How can a small helical protein grip a surface made mostly of loops? On this class I cytochrome c from Rhodothermus, the site mixes greasy side chains with polar groups and exposed backbone, so a binder must cover the former without depriving the latter of hydrogen bonds.

The target sequence is: MRTLQVVLLGLAVLAACRSEGQTPSASSEDQVLQLGRRVFQNYCATCHQPNGQGVPGIYPPLTPNEWVQGDKGRLIRLVLHGAQGEMKVGEEVYNNVMTAHDFLTDEQIAAVLTFIRQNFGNQADPVTPEEVAAVRAASRQQGPWDPAVLWEQTGIPQGGD

The starting binder, a 63-residue minibinder, is: QETPEEVFESYLKAAENPEMKAFGLLMKENYEKHLKEKPSPEYAKLYAQGAKAQMRAYAIRLQ

Folding the sequences together gives this model.
């Protein structure tokens, strides 16, 4: 006859939620560029194409040119409020409409402009959400821009702080 | 599948206010101008798909 034995083992229970694991978290630069790529795919690529080359005579390229690599404040104004009419991009003249994208957050606009300015052969400094916020606050109810007028709208407004 | 003309027709039919309608008419007029200057079915399709994306963005903006 075998006796039943209840084996009591001491239990050391580590209830640890391991949310951290190891973490190959993307750097903040990588996170900005991942967001920028997503915004580009969702809101820009249908016109400017996935490769940023645009459509000749219809949608301007995002390859190196004076708009993409130039003044950040001007570029932010363009994306926020759109443009309509004749626009010289490099040696080509376009005559089309780009609608306002001011429904995008400052983080989304900063990310997509940083993505554009660092892809398609561009190598220009990033755009920050604070720069977008400053331009948005200063440019309410502006647009759609005449590109000739917009060309002169430069700089990041100083908020007085 | 959607023709370029159907893109504008569908938007204008769904336009609920004067601003949406005015933008759709602007985009259609721009399309017709570009098509007249460059009568290419490939460019018409690319233009209309880009215009569709812009008209969607415009509608979101007005919410």

Structures and outcomes here are computed, not measured, so every verdict on binding is a prediction from a modelled interface. Each mutant is compared with the template, the best design so far, and all swaps are in the binder.

## Two long cations

What does Leu26→Lys + His34→Arg do to the second helix? The pair is predicted to be damaging. Lys26 gives up leucine's contact with target Val97 for a hydrogen bond to target Gln84. Arg34 keeps histidine's bond to the backbone of target Asn95 but leaves target Ile58. Either swap could be responsible.

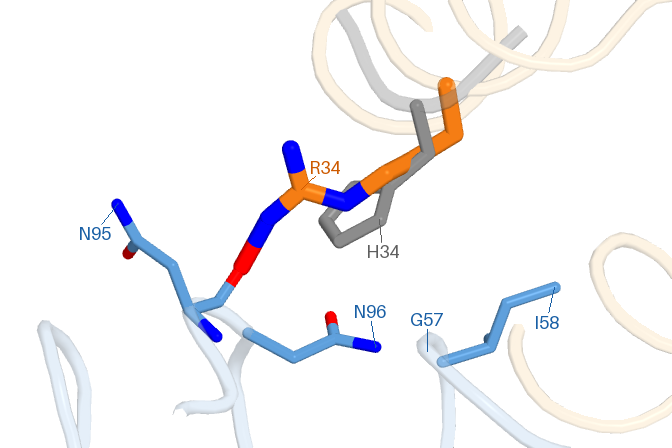
His34→Arg near target Ile58 and Asn95, with the old side chain gray, the new one orange and target residues blue. Here and below, any dashes link polar atoms that lie close in one sampled model; the text goes by what most predictions agree on, which may be fewer bonds.

## An amide at 61

Can Arg61→Gln serve on the third helix? It is predicted to be severely damaging. Arginine forms a salt bridge with target Asp102 and lies against target Ala100 and Phe103. Shorter, neutral glutamine only grazes them, and binder Gln54 loses contact with target Met98. Both charge and reach probably matter.

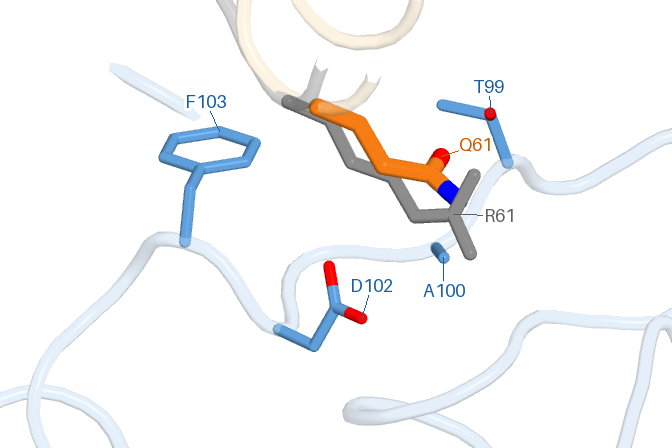
Arg61→Gln beside target Ala100, Asp102 and Phe103.

## Methionine and glycine

How does Lys33→Met + Ala51→Gly fare? Heavy damage is predicted, and the mutant cannot be placed reliably. Lys33 only brushes target Asn95, while the Ala51 backbone bonds to target Tyr59. Glycine might loosen the helix carrying that bond, though its effect is not isolated.

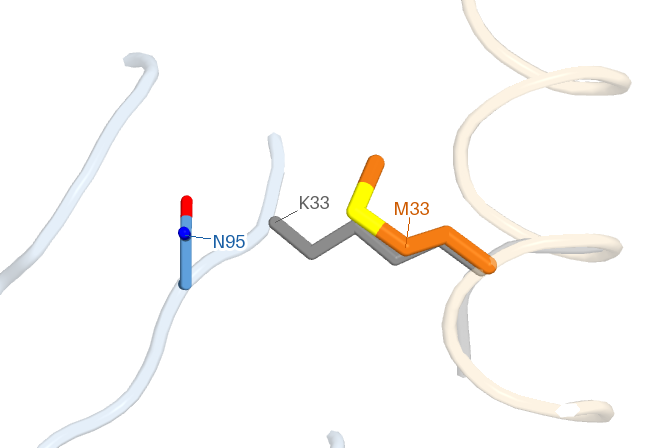
Lys33→Met near target Asn95, with the mutant laid onto the template's pose.

## Larger side chains at 23 and 54

What follows from Phe23→Trp + Gln54→Arg? The prediction is strongly damaging, with no trustworthy binding geometry. In the template, Phe23 touches target Val97, and Gln54 fits against target Cys47 and Met98 while bonding to the backbone of Val97 and Thr99. Arginine cannot copy an amide's donor and acceptor pattern, but the larger ring may also contribute.

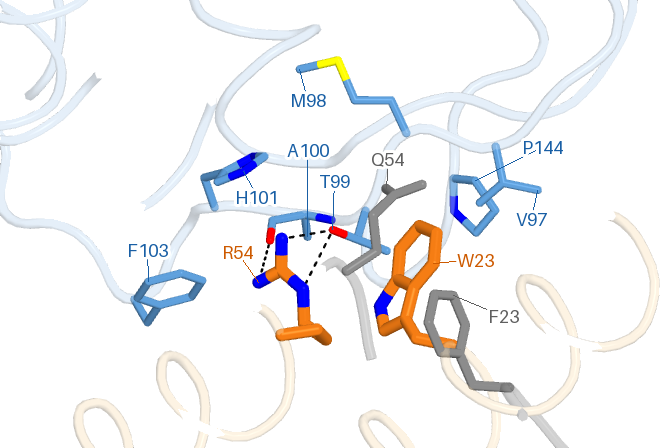
Gln54→Arg + Phe23→Trp around target Val97, Met98 and Thr99.

## Branching in the third helix

Does Tyr47→Ile + Gly50→Thr suit the site? This combination is predicted to be very damaging, leaving the docking uncertain. Tyr47 touches target Ile58 and Asn96 and hydrogen-bonds to Asn96 and, through backbone, to Tyr59. Gly50 sits close to target Thr46 and Cys47. Losing the ring or crowding that gap could disrupt the fit, and both new residues are mediocre helix formers.

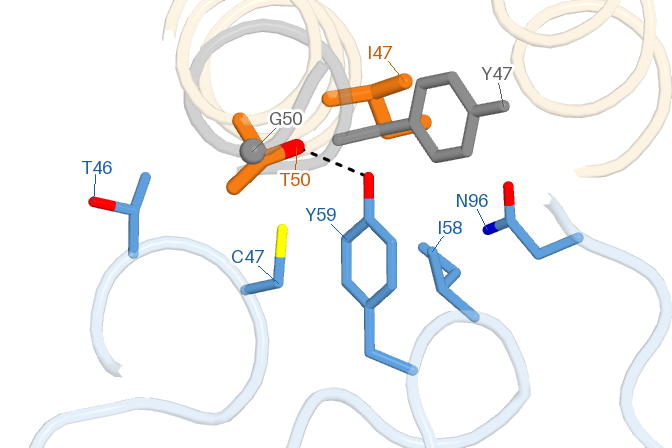
Tyr47→Ile + Gly50→Thr near target Thr46, Cys47, Ile58, Tyr59 and Asn96.

## A ring at 61

What about Arg61→Tyr? It is predicted to be highly damaging, and no dependable pose emerges. Tyrosine could in principle meet target Phe103, but it cannot form arginine's salt bridge with target Asp102. As with glutamine, the missing charge is a plausible cause.

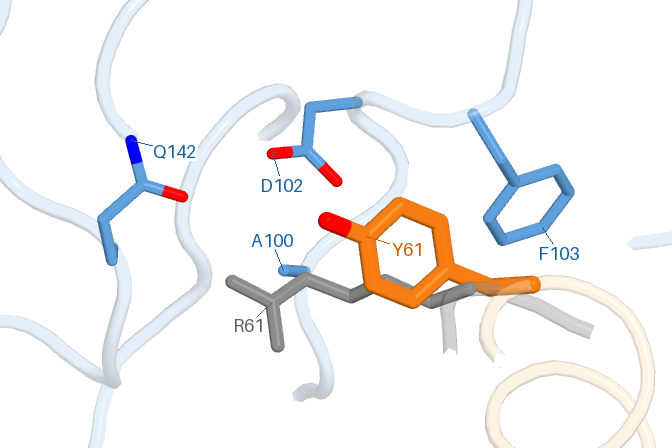
Arg61→Tyr beside target Ala100, Asp102 and Phe103.

## A ring at 27

Where does Met27→Phe lead? The model predicts a severely damaging result. Phenylalanine touches target Val97 as methionine does, while binder Phe23 loses its contact there. The rigid ring may fit less comfortably than a flexible chain, but the contacts alone do not explain so large a drop.

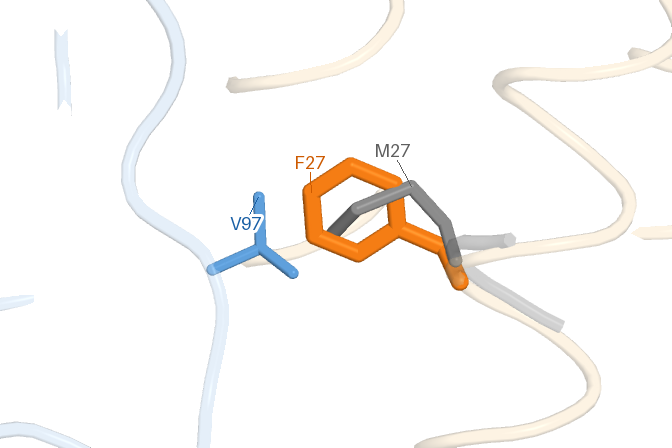
Met27→Phe next to target Val97.

## The two tyrosines

How does the third helix take Tyr43→Lys + Tyr47→Trp? Together they are predicted to be tolerated, with little change, and the template stays. Lys43 retains target Ile58, adds Val55 and bonds to the backbone of Pro56. Trp47 keeps the links to target Ile58 and Tyr59 but loses Asn96. Gains and losses may cancel.

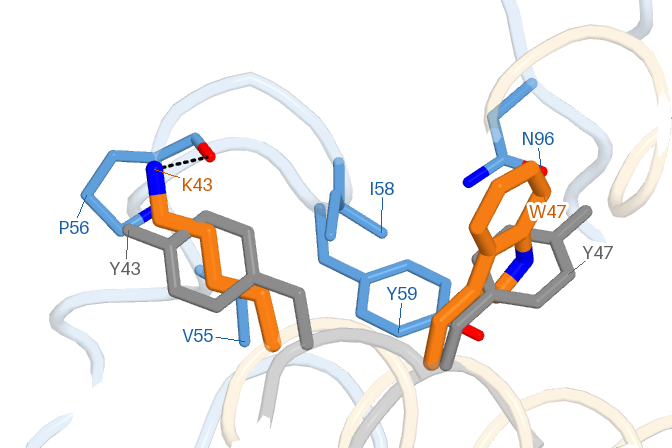
Tyr47→Trp + Tyr43→Lys along target Val55, Pro56, Ile58, Tyr59 and Asn96.

## A ring at 30

Is there room for Asn30→Phe? On this template it is predicted to be very damaging, with no convincing placement. Asn30 makes only glancing contact with target Asn96 and Val97, so little direct interaction is at stake. The ring may be too bulky for this arrangement.

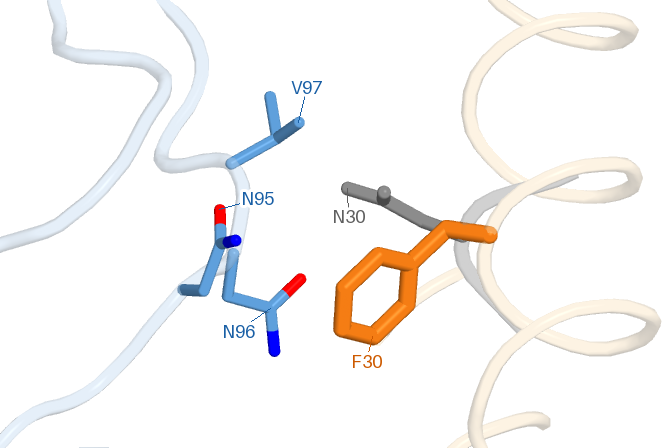
Asn30→Phe near target Asn95, Asn96 and Val97, with the mutant laid onto the template's pose.

## Positions 26 and 61

What comes of Leu26→Lys + Arg61→Asn? A strongly damaging effect is predicted, and the complex has no reliable pose. The swaps remove the leucine against target Val97 and the arginine paired with target Asp102. The other substitutions at 61 make that a likely cause, although Lys26 may add to it.

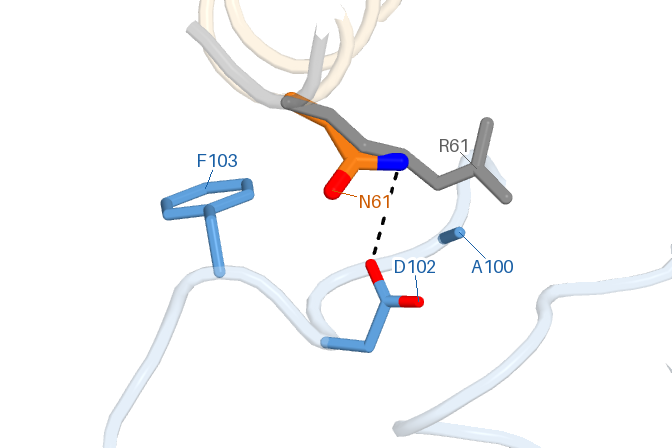
Arg61→Asn beside target Ala100, Asp102 and Phe103.

## Neighbours at 34 and 35

What happens with His34→Asn + Leu35→Tyr? The pair is predicted to be advantageous and becomes the template. Asn34 leaves target Ile58 but preserves the bond to the backbone of target Asn95. Where Leu35 had no steady contact, tyrosine meets target Gly57 and Ile58 and bonds to the Gly57 backbone.

Binder Asn30 also engages, bonding to the target's Asn95 backbone and touching Asn96 and Val97. Binder Phe23 and Met27 lose target Val97, and Tyr47 loses its bond to target Asn96. The new backbone bonds plausibly outweigh these losses, but neither swap can claim sole credit.

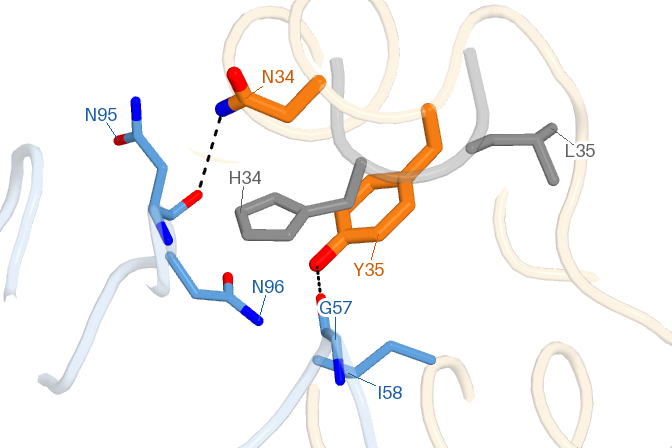
His34→Asn + Leu35→Tyr near target Gly57, Ile58 and Asn95, with the old binder laid onto the new pose.

## Two phenylalanines

How does the new template respond to Asn30→Phe + Tyr47→Phe? The change is predicted to be severely damaging. Phe30 trades hydrogen bonds with target Asn95 and Asn96 for broader contact reaching Gln84 and Gly85. Phe47 keeps its links to target Ile58 and Tyr59, while binder Pro39 loses Ile58. This mutant alone cannot apportion the harm.

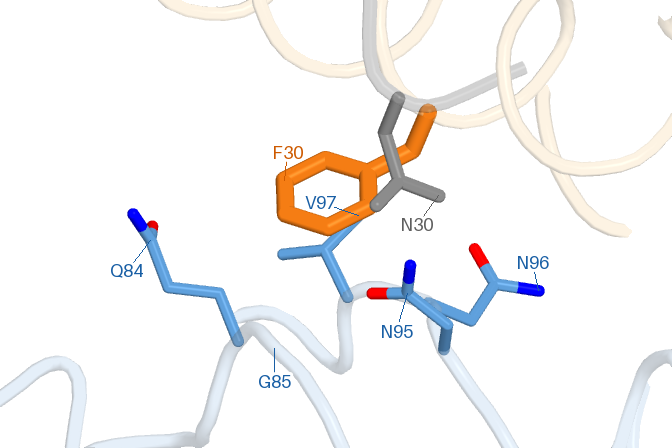
Asn30→Phe among target Gln84, Gly85, Asn95, Asn96 and Val97.

## Moving a ring

What if the aromatic moves one helical turn, through Phe23→Leu + Leu26→Tyr? That is predicted to be damaging. Position 23 still touches target Thr99, and 26 still touches target Gln84 and Val97. Farther along, binder Asn30 loses target Asn96 and Val97, and Asn34 loses its bond to target Asn95, though Tyr35 gains one. The helix may have shifted unfavorably.

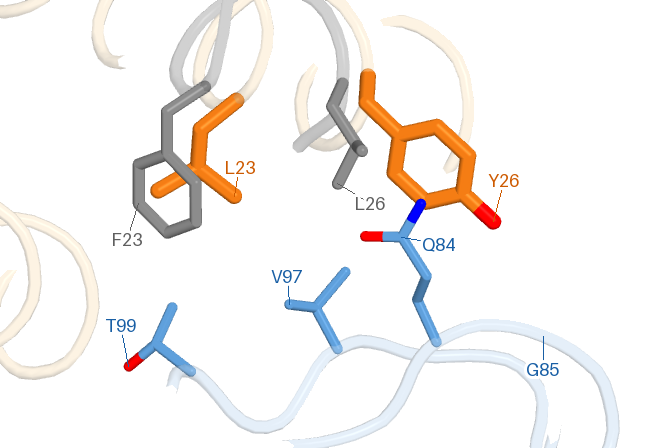
Leu26→Tyr + Phe23→Leu near target Gln84, Val97 and Thr99.

## Position 30 by itself

What does Asn30→Phe do alone on this template? Here it is predicted to be tolerated, with no clear gain, and is not kept. The ring spreads over target Gln84, Gly85 and Asn95 through Val97, perhaps offsetting asparagine's lost hydrogen bonds. Binder Tyr47 regains its bond to target Asn96, while Tyr35 loses its bond to target Gly57. The contrast with the starting design suggests that room at 30 depends on its neighbours.

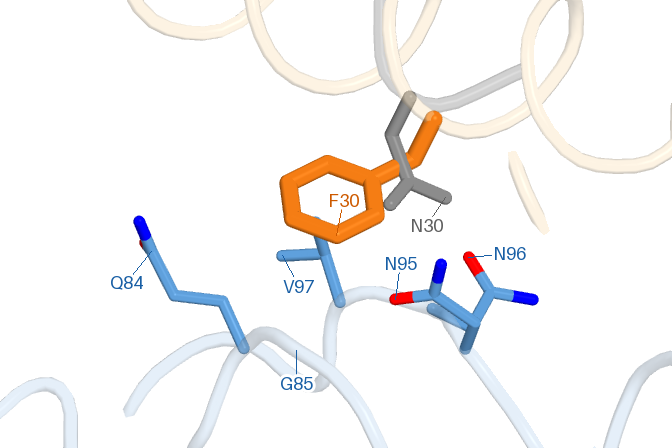
Asn30→Phe beside target Gln84, Gly85, Asn95, Asn96 and Val97.

## The hydroxyl at 47

And Tyr47→Phe alone? It is predicted to be highly damaging, which points to this swap in the double phenylalanine mutant. The links to target Ile58 and Tyr59 survive, so the contacts do not explain the drop. A polar group on the ring may matter near target Asn96, since tryptophan, tolerated alongside Lys43, has one too.

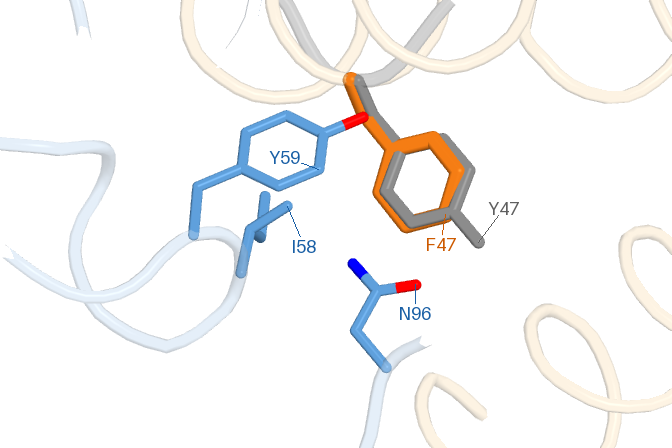
Tyr47→Phe near target Ile58, Tyr59 and Asn96.

## Length at 34

Would Asn34→Arg fit? The predicted effect is very damaging. Arginine still touches target Asn95 but loses asparagine's bond to its backbone. Binder Asn30, Pro39 and Tyr43 also lose target Asn96, Ile58 and Pro56, respectively. Arg34 appeared in an earlier damaging pair too, so a long cation probably sits poorly here.

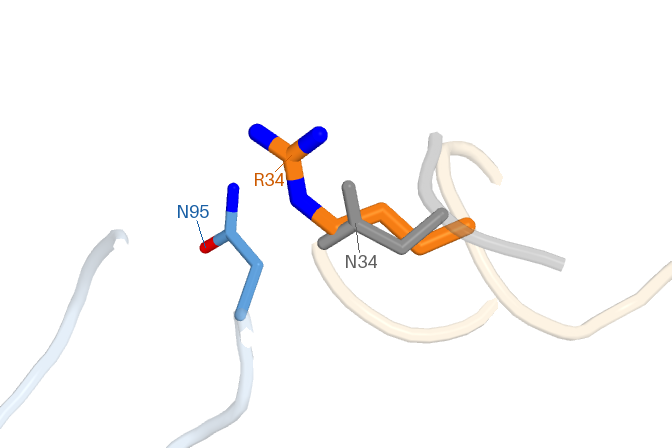
Asn34→Arg beside target Asn95.

## The connecting loop

What does Pro39→Leu do between the second and third helices? It is predicted to be advantageous and joins the template. Leucine touches target Ile58 as proline does, while binder Phe23 and Met27 recover target Val97 and Tyr35 settles against target Asn95. Damaging mutants also recovered Val97, so a better hydrophobic fit or a freer loop may be the real benefit.

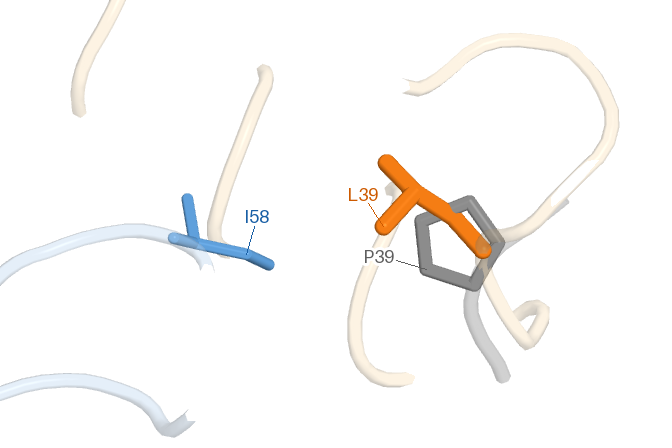
Pro39→Leu against target Ile58.

## A ring and an acid

How does Asn30→Phe + Tyr43→Asp turn out? Severe damage is predicted. Phe30 reaches target Gln84 but forfeits the bond to target Asn95, as does binder Asn34. Asp43 keeps target Ile58 but loses Val55 and Pro56. A short acid ill suits that greasy patch, making it the likelier cause, though Phe30 is untested alone on this template.

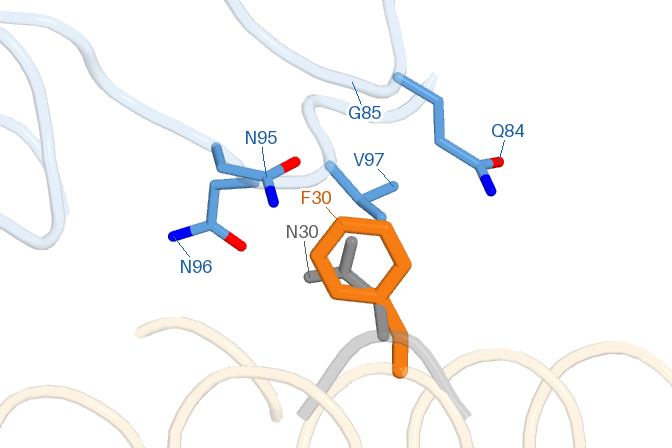
Asn30→Phe near target Gln84, Asn95, Asn96 and Val97.

## Positions 26 and 39

What is the effect of Leu26→Asn + Leu39→Ile? The pair is predicted to be tolerated, roughly matching the template, and is not adopted. Asn26 exchanges contact with target Gln84 and Val97 for a hydrogen bond to Gln84, and Ile39 still touches target Ile58. Binder Phe23 loses target Val97 and Gln54 loses target Cys47. Position 26 apparently need not be hydrophobic.

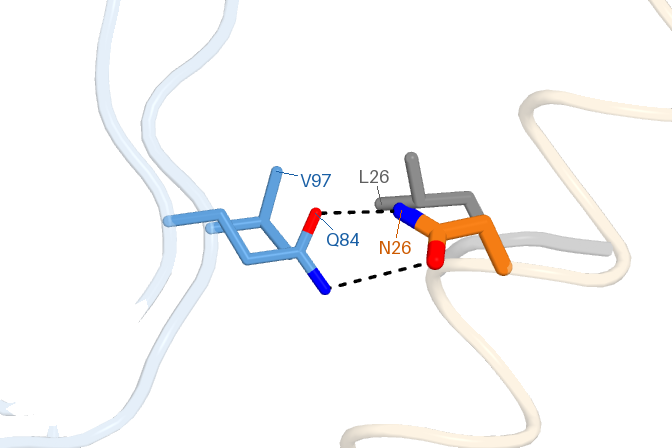
Leu26→Asn near target Gln84 and Val97.

## What the target asks of a binder

The best design carries His34→Asn + Leu35→Tyr + Pro39→Leu and is predicted to bind better than the start: QETPEEVFESYLKAAENPEMKAFGLLMKENYEKNYKEKLSPEYAKLYAQGAKAQMRAYAIRLQ

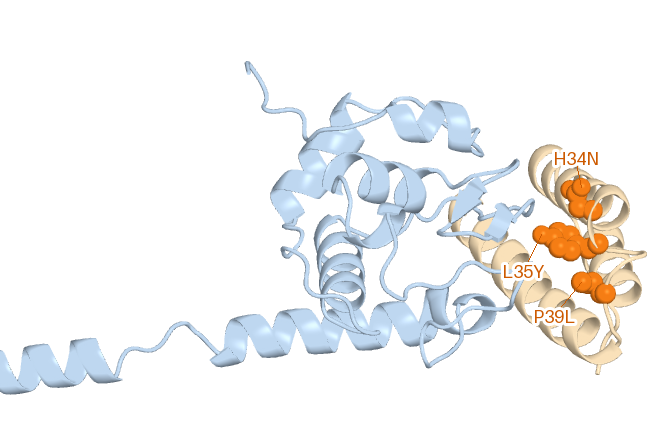
The final complex, with the target pale blue, the binder pale orange and side chains that differ from the start as orange spheres.

The predictions favor hydrophobic cover combined with hydrogen bonds to the target's loop backbone. Binder Leu39, Tyr43 and Tyr47 surround target Ile58, while Phe23, Leu26 and Met27 cover target Val97, and Ala57 and Ile60 meet target Phe103. The compact amides Asn30 and Asn34 bond to the target's Asn95 backbone, and Gln54 to that of Val97 and Thr99. Tyr35 does both jobs, touching target Ile58 and bonding to Gly57 and Asn95.

They also favor keeping Arg61 opposite target Asp102 and an aromatic with a polar group at 47. Positions 26, 39 and 43 allow some variation, at least in the pairs tried. The modelled results argue against neutral residues at 61, arginine at 34, phenylalanine at 27 or 47 and, less certainly, an acid at 43 or a ring at 30.